Engineer: How does a binder cover greasy strand side chains while satisfying the charged groups and backbone edges among them? That is the problem at this site on a lipocalin-like domain-containing protein from Bacteroidota.

The target: MKLKVFFSCLVLVFLSFKSWSQESFPASWEGNYKGDLEIYGVDSIAMRVTMILNIKKKSDSIFKWKITYNFKGKVDVRDYILKLIDAKNGHYTIDEKNTIVIDSYFRANILTSFFEVQDSFIVSTYSRKGNSIIFEIISANGKKRTSSGNKLFEGETIPKVNSYLVNGRQKAVLIKQ

The starting minibinder: MEKLVKEAIEIAEEVMIEFVWPEYGVEMYNKFAKIYEKLKKGEFTEEDYEELKEIKEDLEEKKKKYKKR

Modelled complex:
Amino acid sequence: MKLKVFFSCLVLVFLSFKSWSQESFPASWEGNYKGDLEIYGVDSIAMRVTMILNIKKKSDSIFKWKITYNFKGKVDVRDYILKLIDAKNGHYTIDEKNTIVIDSYFRANILTSFFEVQDSFIVSTYSRKGNSIIFEIISANGKKRTSSGNKLFEGETIPKVNSYLVNGRQKAVLIKQ
Amino acid sequence: MEKLVKEAIEIAEEVMIEFVWPEYGVEMYNKFAKIYEKLKKGEFTEEDYEELKEIKEDLEEKKKKYKKR
């Protein structure tokens, strides 16, 4: 093989490897995303609040995770930090910068937090879908539960199961700007 | 009645943004949402205004009791 042909093939292979490189979460999610947060009631009445999510790399392990809500000029800003804890296990934290630090887990292109504050159990998810991030909240009342099981059934012990009142749901489709 | 409605709109807008905090629960949100729909439809009453003020007071009490995040 001529030296010129060998060098050209090497350059083409090198350029091909560069085009195959993919950023991983959280870097691949950097950007500014906007949509309407829908807050649901029992009768399917939804109130809408503008929601903006800004994700910006600060270092290899630290990302700005800023949330802004706006309703007719009333503004609520949450200037959070996403911190990498253990990439192999998809483990992150959201630091609310007020002493609250929430564990978050990245699996299947979804960042999920499950936490308790006061009497509320809260699940928060961010799901990447195309050019969008879908944000969802489910909340439950930790003091409103029913129990079942914990009995013999056909000769077998059935474990105890607690069930909780789901009392809140929110959703936003945040489109990259 | 027109003055009452104008005052109610100002209160409702201040209350609405607080429901981005999911821990306030669906019961208070449902009461507020029904009043806000009446306000938008022009079906708002003095009883609705009193209830709206109660909702605002309850939210303000919760804010004093819990640190806002």

Analyst: All the structures and binding changes here come from computed predictions, not measurements. Each candidate is built on the running best and compared with it.

Engineer: What would you expect F19E with V20G to do to binding?

Analyst: Probably weaken it greatly. Both original helix 1 residues hydrogen-bond to target Q170 through backbone, and V20 nestles against target L37, V49 and Y69. The candidate cannot be placed reliably. Removing a hydrophobic side chain or adding charge nearby could be responsible.

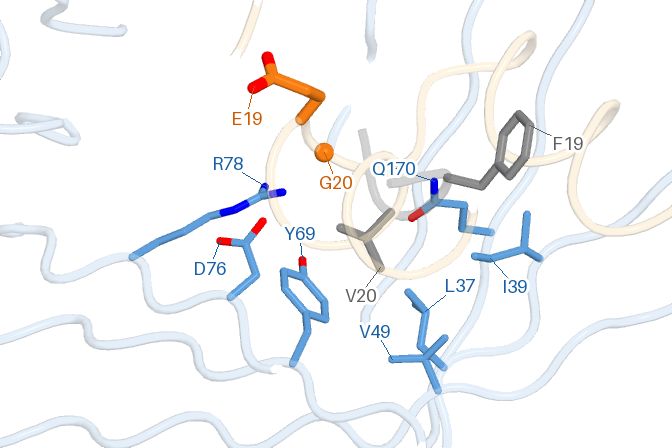
V20G and F19E on the earlier pose near target L37, V49, Y69 and Q170, with old side chains gray, new ones orange and target residues blue. Dashes in these pictures mark polar contacts in a single prediction; only those that persist from model to model count as bonds in the text.

Engineer: Does R69F lose affinity?

Analyst: Yes, predicted affinity falls. The binder's terminal arginine forms a salt bridge with target E96 and rests on I100. Phenylalanine only grazes target N98 and T99, suggesting that the charge pairing matters.

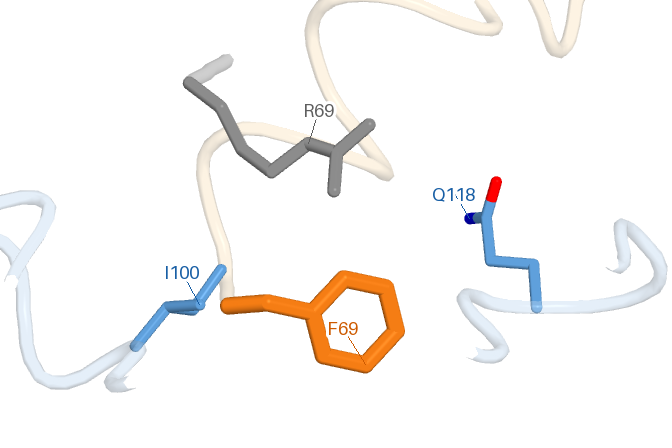
R69F near target I100 and Q118, with the old binder on the new pose.

Engineer: How would you classify binding with Y36E and R69H?

Analyst: Decreased, in the prediction. Y36, on helix 2, gives up target M47 and F71, and the E96 salt bridge goes too. Neither replacement finds a steady partner, so both may contribute.

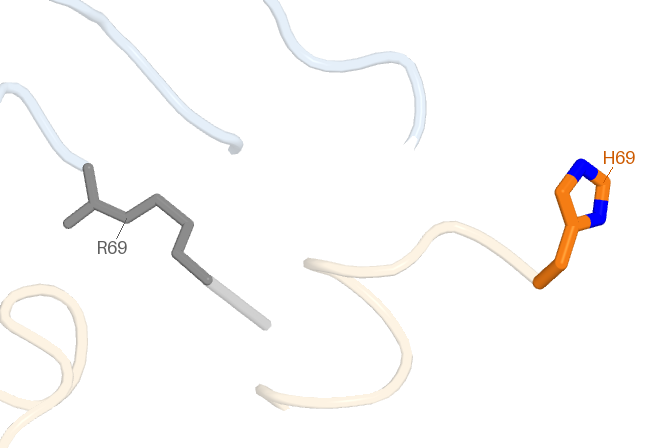
R69H, with the old binder on the new pose.

Engineer: Would E23Q destabilise the complex?

Analyst: Yes, it is likely destabilised. This loop residue keeps target V117 and adds a hydrogen bond to Q118. Elsewhere, binder Y29 loses its bond to the target's M47 backbone, but the mixed gains and losses offer no clear explanation.

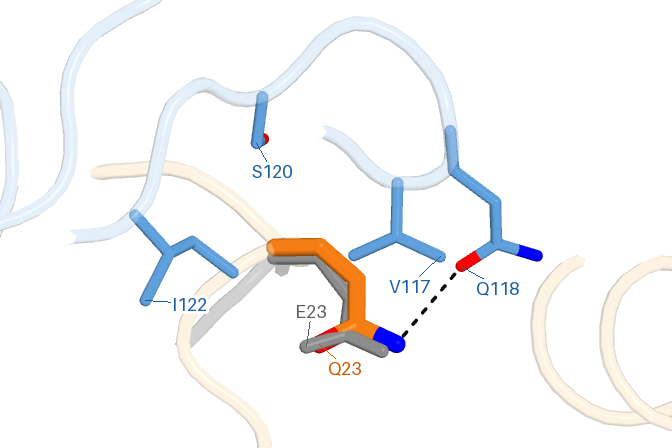
E23Q beside target V117, Q118, S120 and I122.

Engineer: What should E13L with Y29L do to binding?

Analyst: Probably weaken it sharply. Binder E13 originally lies against target F71 and K72. Y29 covers target I39, Y40, G41 and M47, and hydrogen-bonds to backbone there, which a leucine side chain cannot do. That may be the cost, but no dependable pose emerges, and E13L could share the blame.

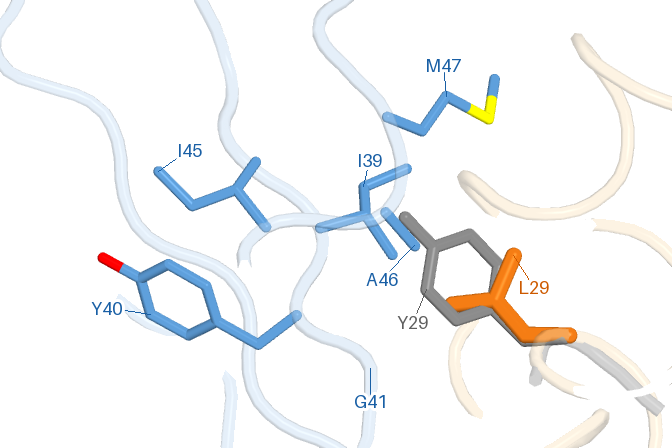
Y29L beside target I39, Y40, G41 and M47.

Engineer: Does the F19L, V20T candidate lose affinity?

Analyst: No, it gains predicted affinity and becomes the running best. L19 trades the Q170 bond for contact with target M47. T20 keeps valine's contacts and adds a hydrogen bond to target R78. Threonine offers valine's shape with a hydroxyl, plausibly suiting a greasy patch bordered by arginine, though neither mutation is isolated.

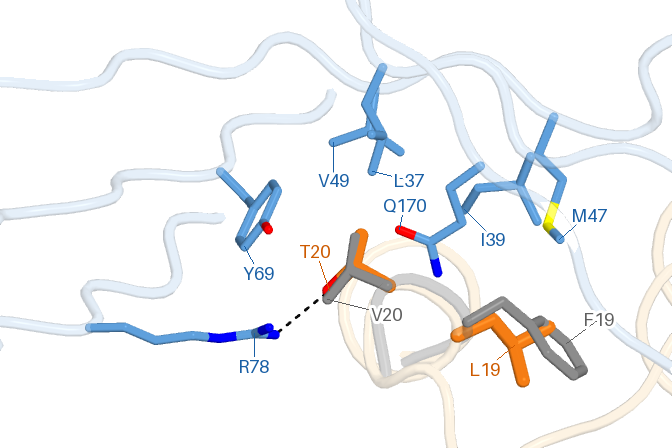
V20T and F19L among target L37, M47, V49, Y69 and R78.

Engineer: Is binding increased, decreased or unchanged by E10Q with M16W?

Analyst: Greatly decreased, as modelled. On helix 1, Q10 loses glutamate's salt bridge to target K74. W16 keeps target M47, V49 and F71 and adds R48, but binder Y29 comes off M47 and Y36 off F71. The bulky indole may displace its neighbours, compounding the lost charge pair.

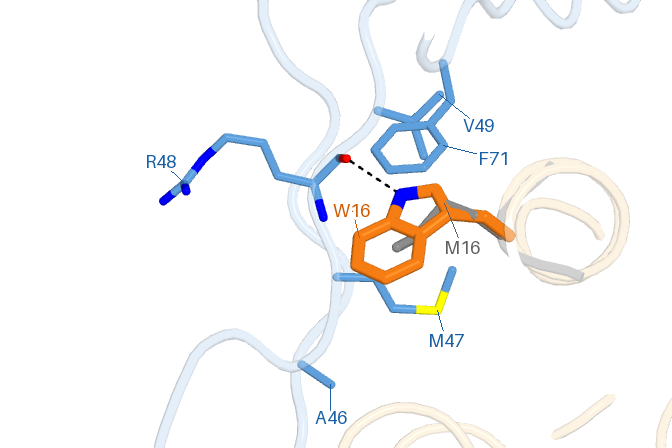
M16W against target M47, R48, V49 and F71.

Engineer: Would you expect K67G to destabilise the complex?

Analyst: No, it is likely stabilised, and K67G joins the running best. The lysine, in the binder's tail, has no steady partner, and glycine only brushes target Q118. However, binder E23 now meets Q118, and Y66 hydrogen-bonds to target D119. Glycine's flexibility may let nearby residues settle.

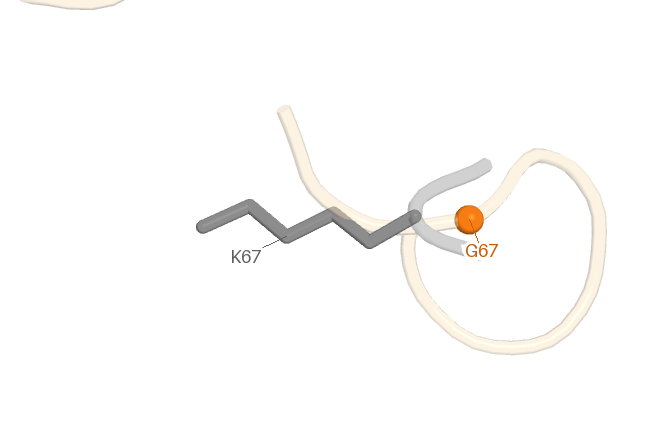
K67G on the binder.

Engineer: What might M16L do to binding?

Analyst: Probably weaken it. Leucine touches the same target M47, V49 and F71, so the contacts don't explain the drop. Perhaps unbranched, flexible methionine fits them more closely.

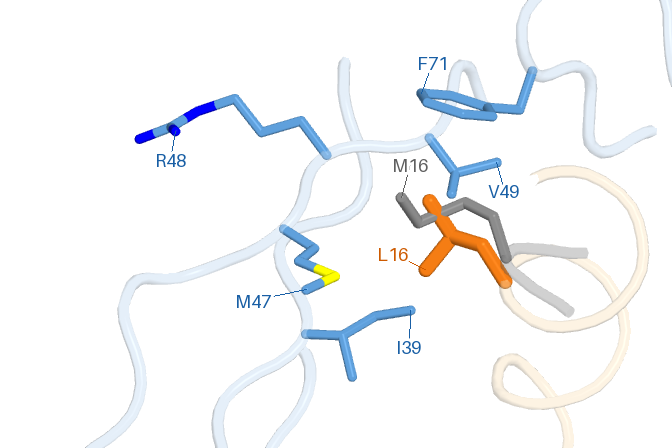
M16L against target M47, V49 and F71.

Engineer: Does V26E with N30L cost affinity?

Analyst: No, predicted affinity rises, and both helix 2 mutations carry forward. E26 keeps the backbone-to-backbone hydrogen bond with target N167 while releasing G41 and V42. Position 30 only skims the target before and after. Binder E23 gains a backbone bond to target S120, and Y29 bonds to the target's Y40 backbone, so the benefit may be indirect.

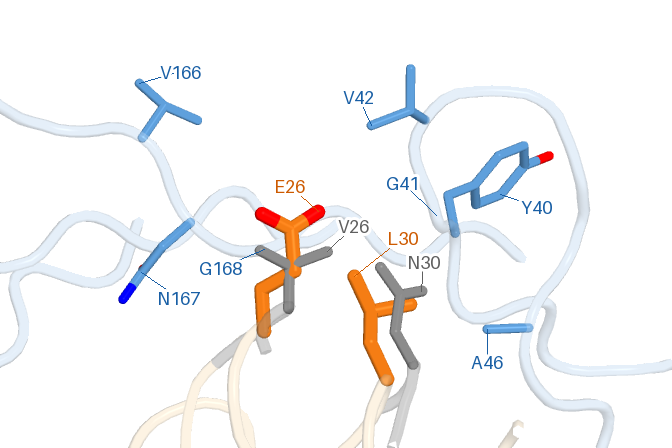
V26E and N30L near target G41, V42, A46 and N167.

Engineer: How would you classify binding with Y24K and A33Y?

Analyst: Predicted to be much decreased. Loop position 24 loses only a faint touch on target Q118. Position 33 shifts from target A46 to M47, while binder L19 loses M47 and the backbone bonds to target S120 and N167 disappear. Tyrosine may wedge helix 2 away, though Y24K could contribute.

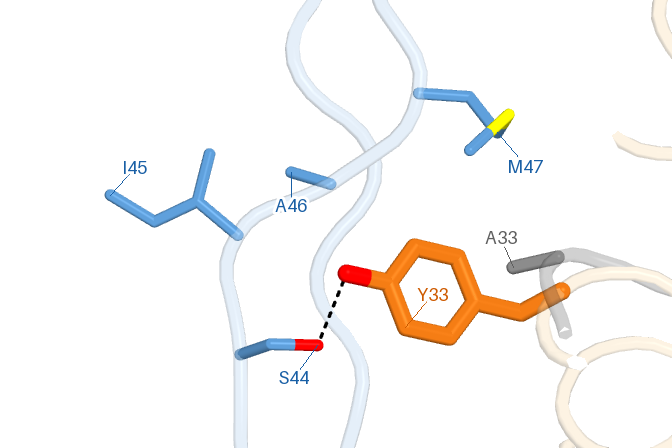
A33Y beside target A46 and M47.

Engineer: Would E26N with Y66H destabilise the complex?

Analyst: Yes, that is the prediction. N26 retains target N167, and H66, on helix 3, retains target Q118. Those contacts explain little, but binder Y29 loses target Y40 and L19 loses M47, hinting at a shifted fit.

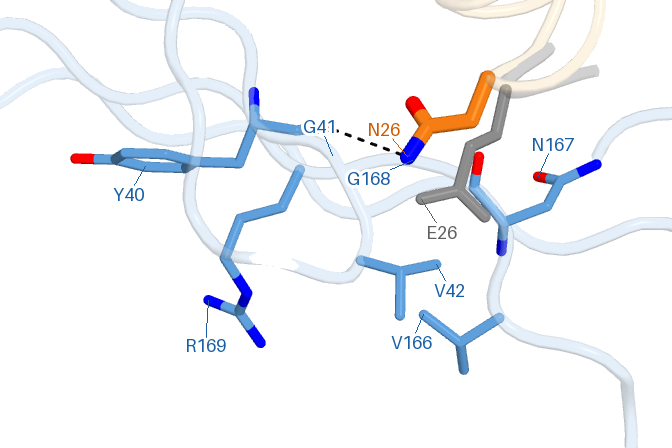
E26N near target Y40, N167 and G168.

Engineer: What do you expect from T20H with A33W?

Analyst: Probably far weaker binding. T20 had fitted against target L37, V49 and Y69, and A33 against A46. Now no credible bound arrangement appears. Either ring could be too large for its space.

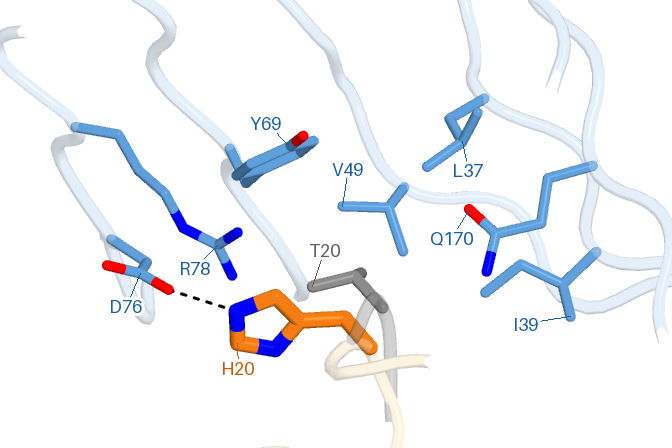
T20H among target L37, V49, Y69 and R78.

Engineer: Does P22V with R69F lose affinity?

Analyst: Yes, the predicted loss is large. V22 keeps target I122 and I137 and adds S139, G168 and Q170, but lacks the proline ring that may brace the binder's loop. F69 abandons target E96, N98 and I100 for Y80 and V117. The new contacts apparently cannot make up for lost rigidity or charge pairing.

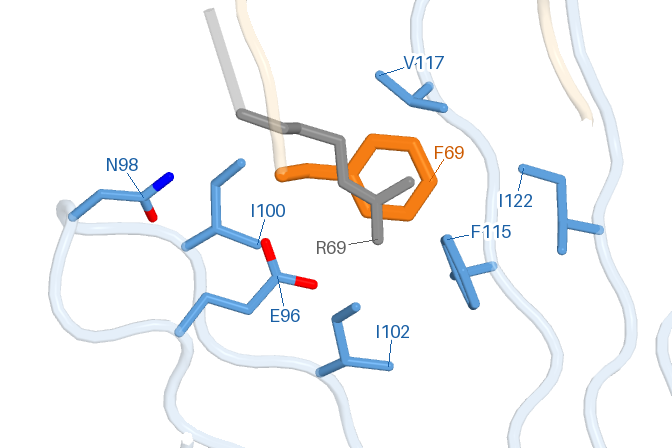
R69F near target E96, N98, I100 and V117.

Engineer: How would you classify binding with T20G and E23S?

Analyst: Heavily decreased, by prediction. Glycine removes the side chain that meets target L37, V49, Y69 and R78, while serine shortens the one lying on V117 and Q118. With no trustworthy pose, the cause remains uncertain.

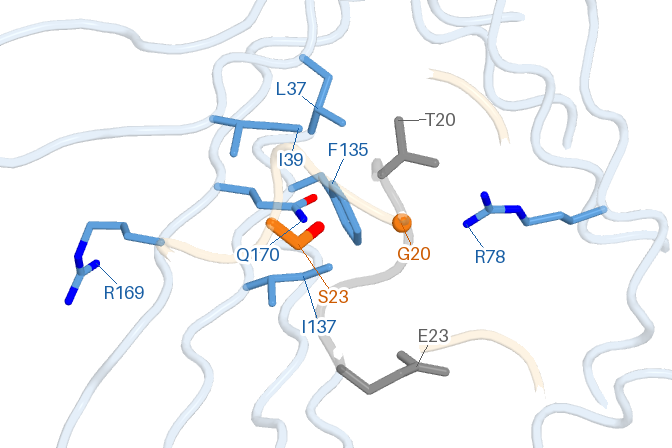
T20G and E23S on the earlier pose, near target L37, R78, I137 and Q170.

Engineer: Which design is best overall?

Analyst: The one carrying F19L, V20T, V26E, N30L and K67G. It is predicted to bind far better than the start, with a confidently modelled interface.

Its sequence: MEKLVKEAIEIAEEVMIELTWPEYGEEMYLKFAKIYEKLKKGEFTEEDYEELKEIKEDLEEKKKKYGKR

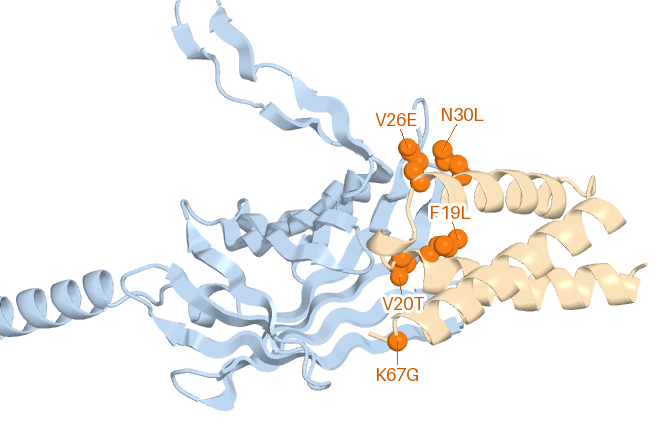
The final complex, with the target pale blue, the binder pale orange and mutated side chains as orange spheres.

Engineer: What does this target want from a binder?

Analyst: The predictions favor a compact, branched residue at binder position 20, with threonine also reaching target R78. Around target M47 and F71, they favor M16, L19, Y29 and Y36, with a small residue at 33. They also favor keeping P22 and E23 in the loop, position 26's backbone paired with target N167, glycine at 67, and salt bridges from E10 and R69 to target K74 and E96.

They disfavor glycine or histidine at 20, large rings at 16 or 33, and removing those charges. Only the preferences at 16, 23, 67 and 69 have support from single mutations; the rest are inferred from pairs and contacts.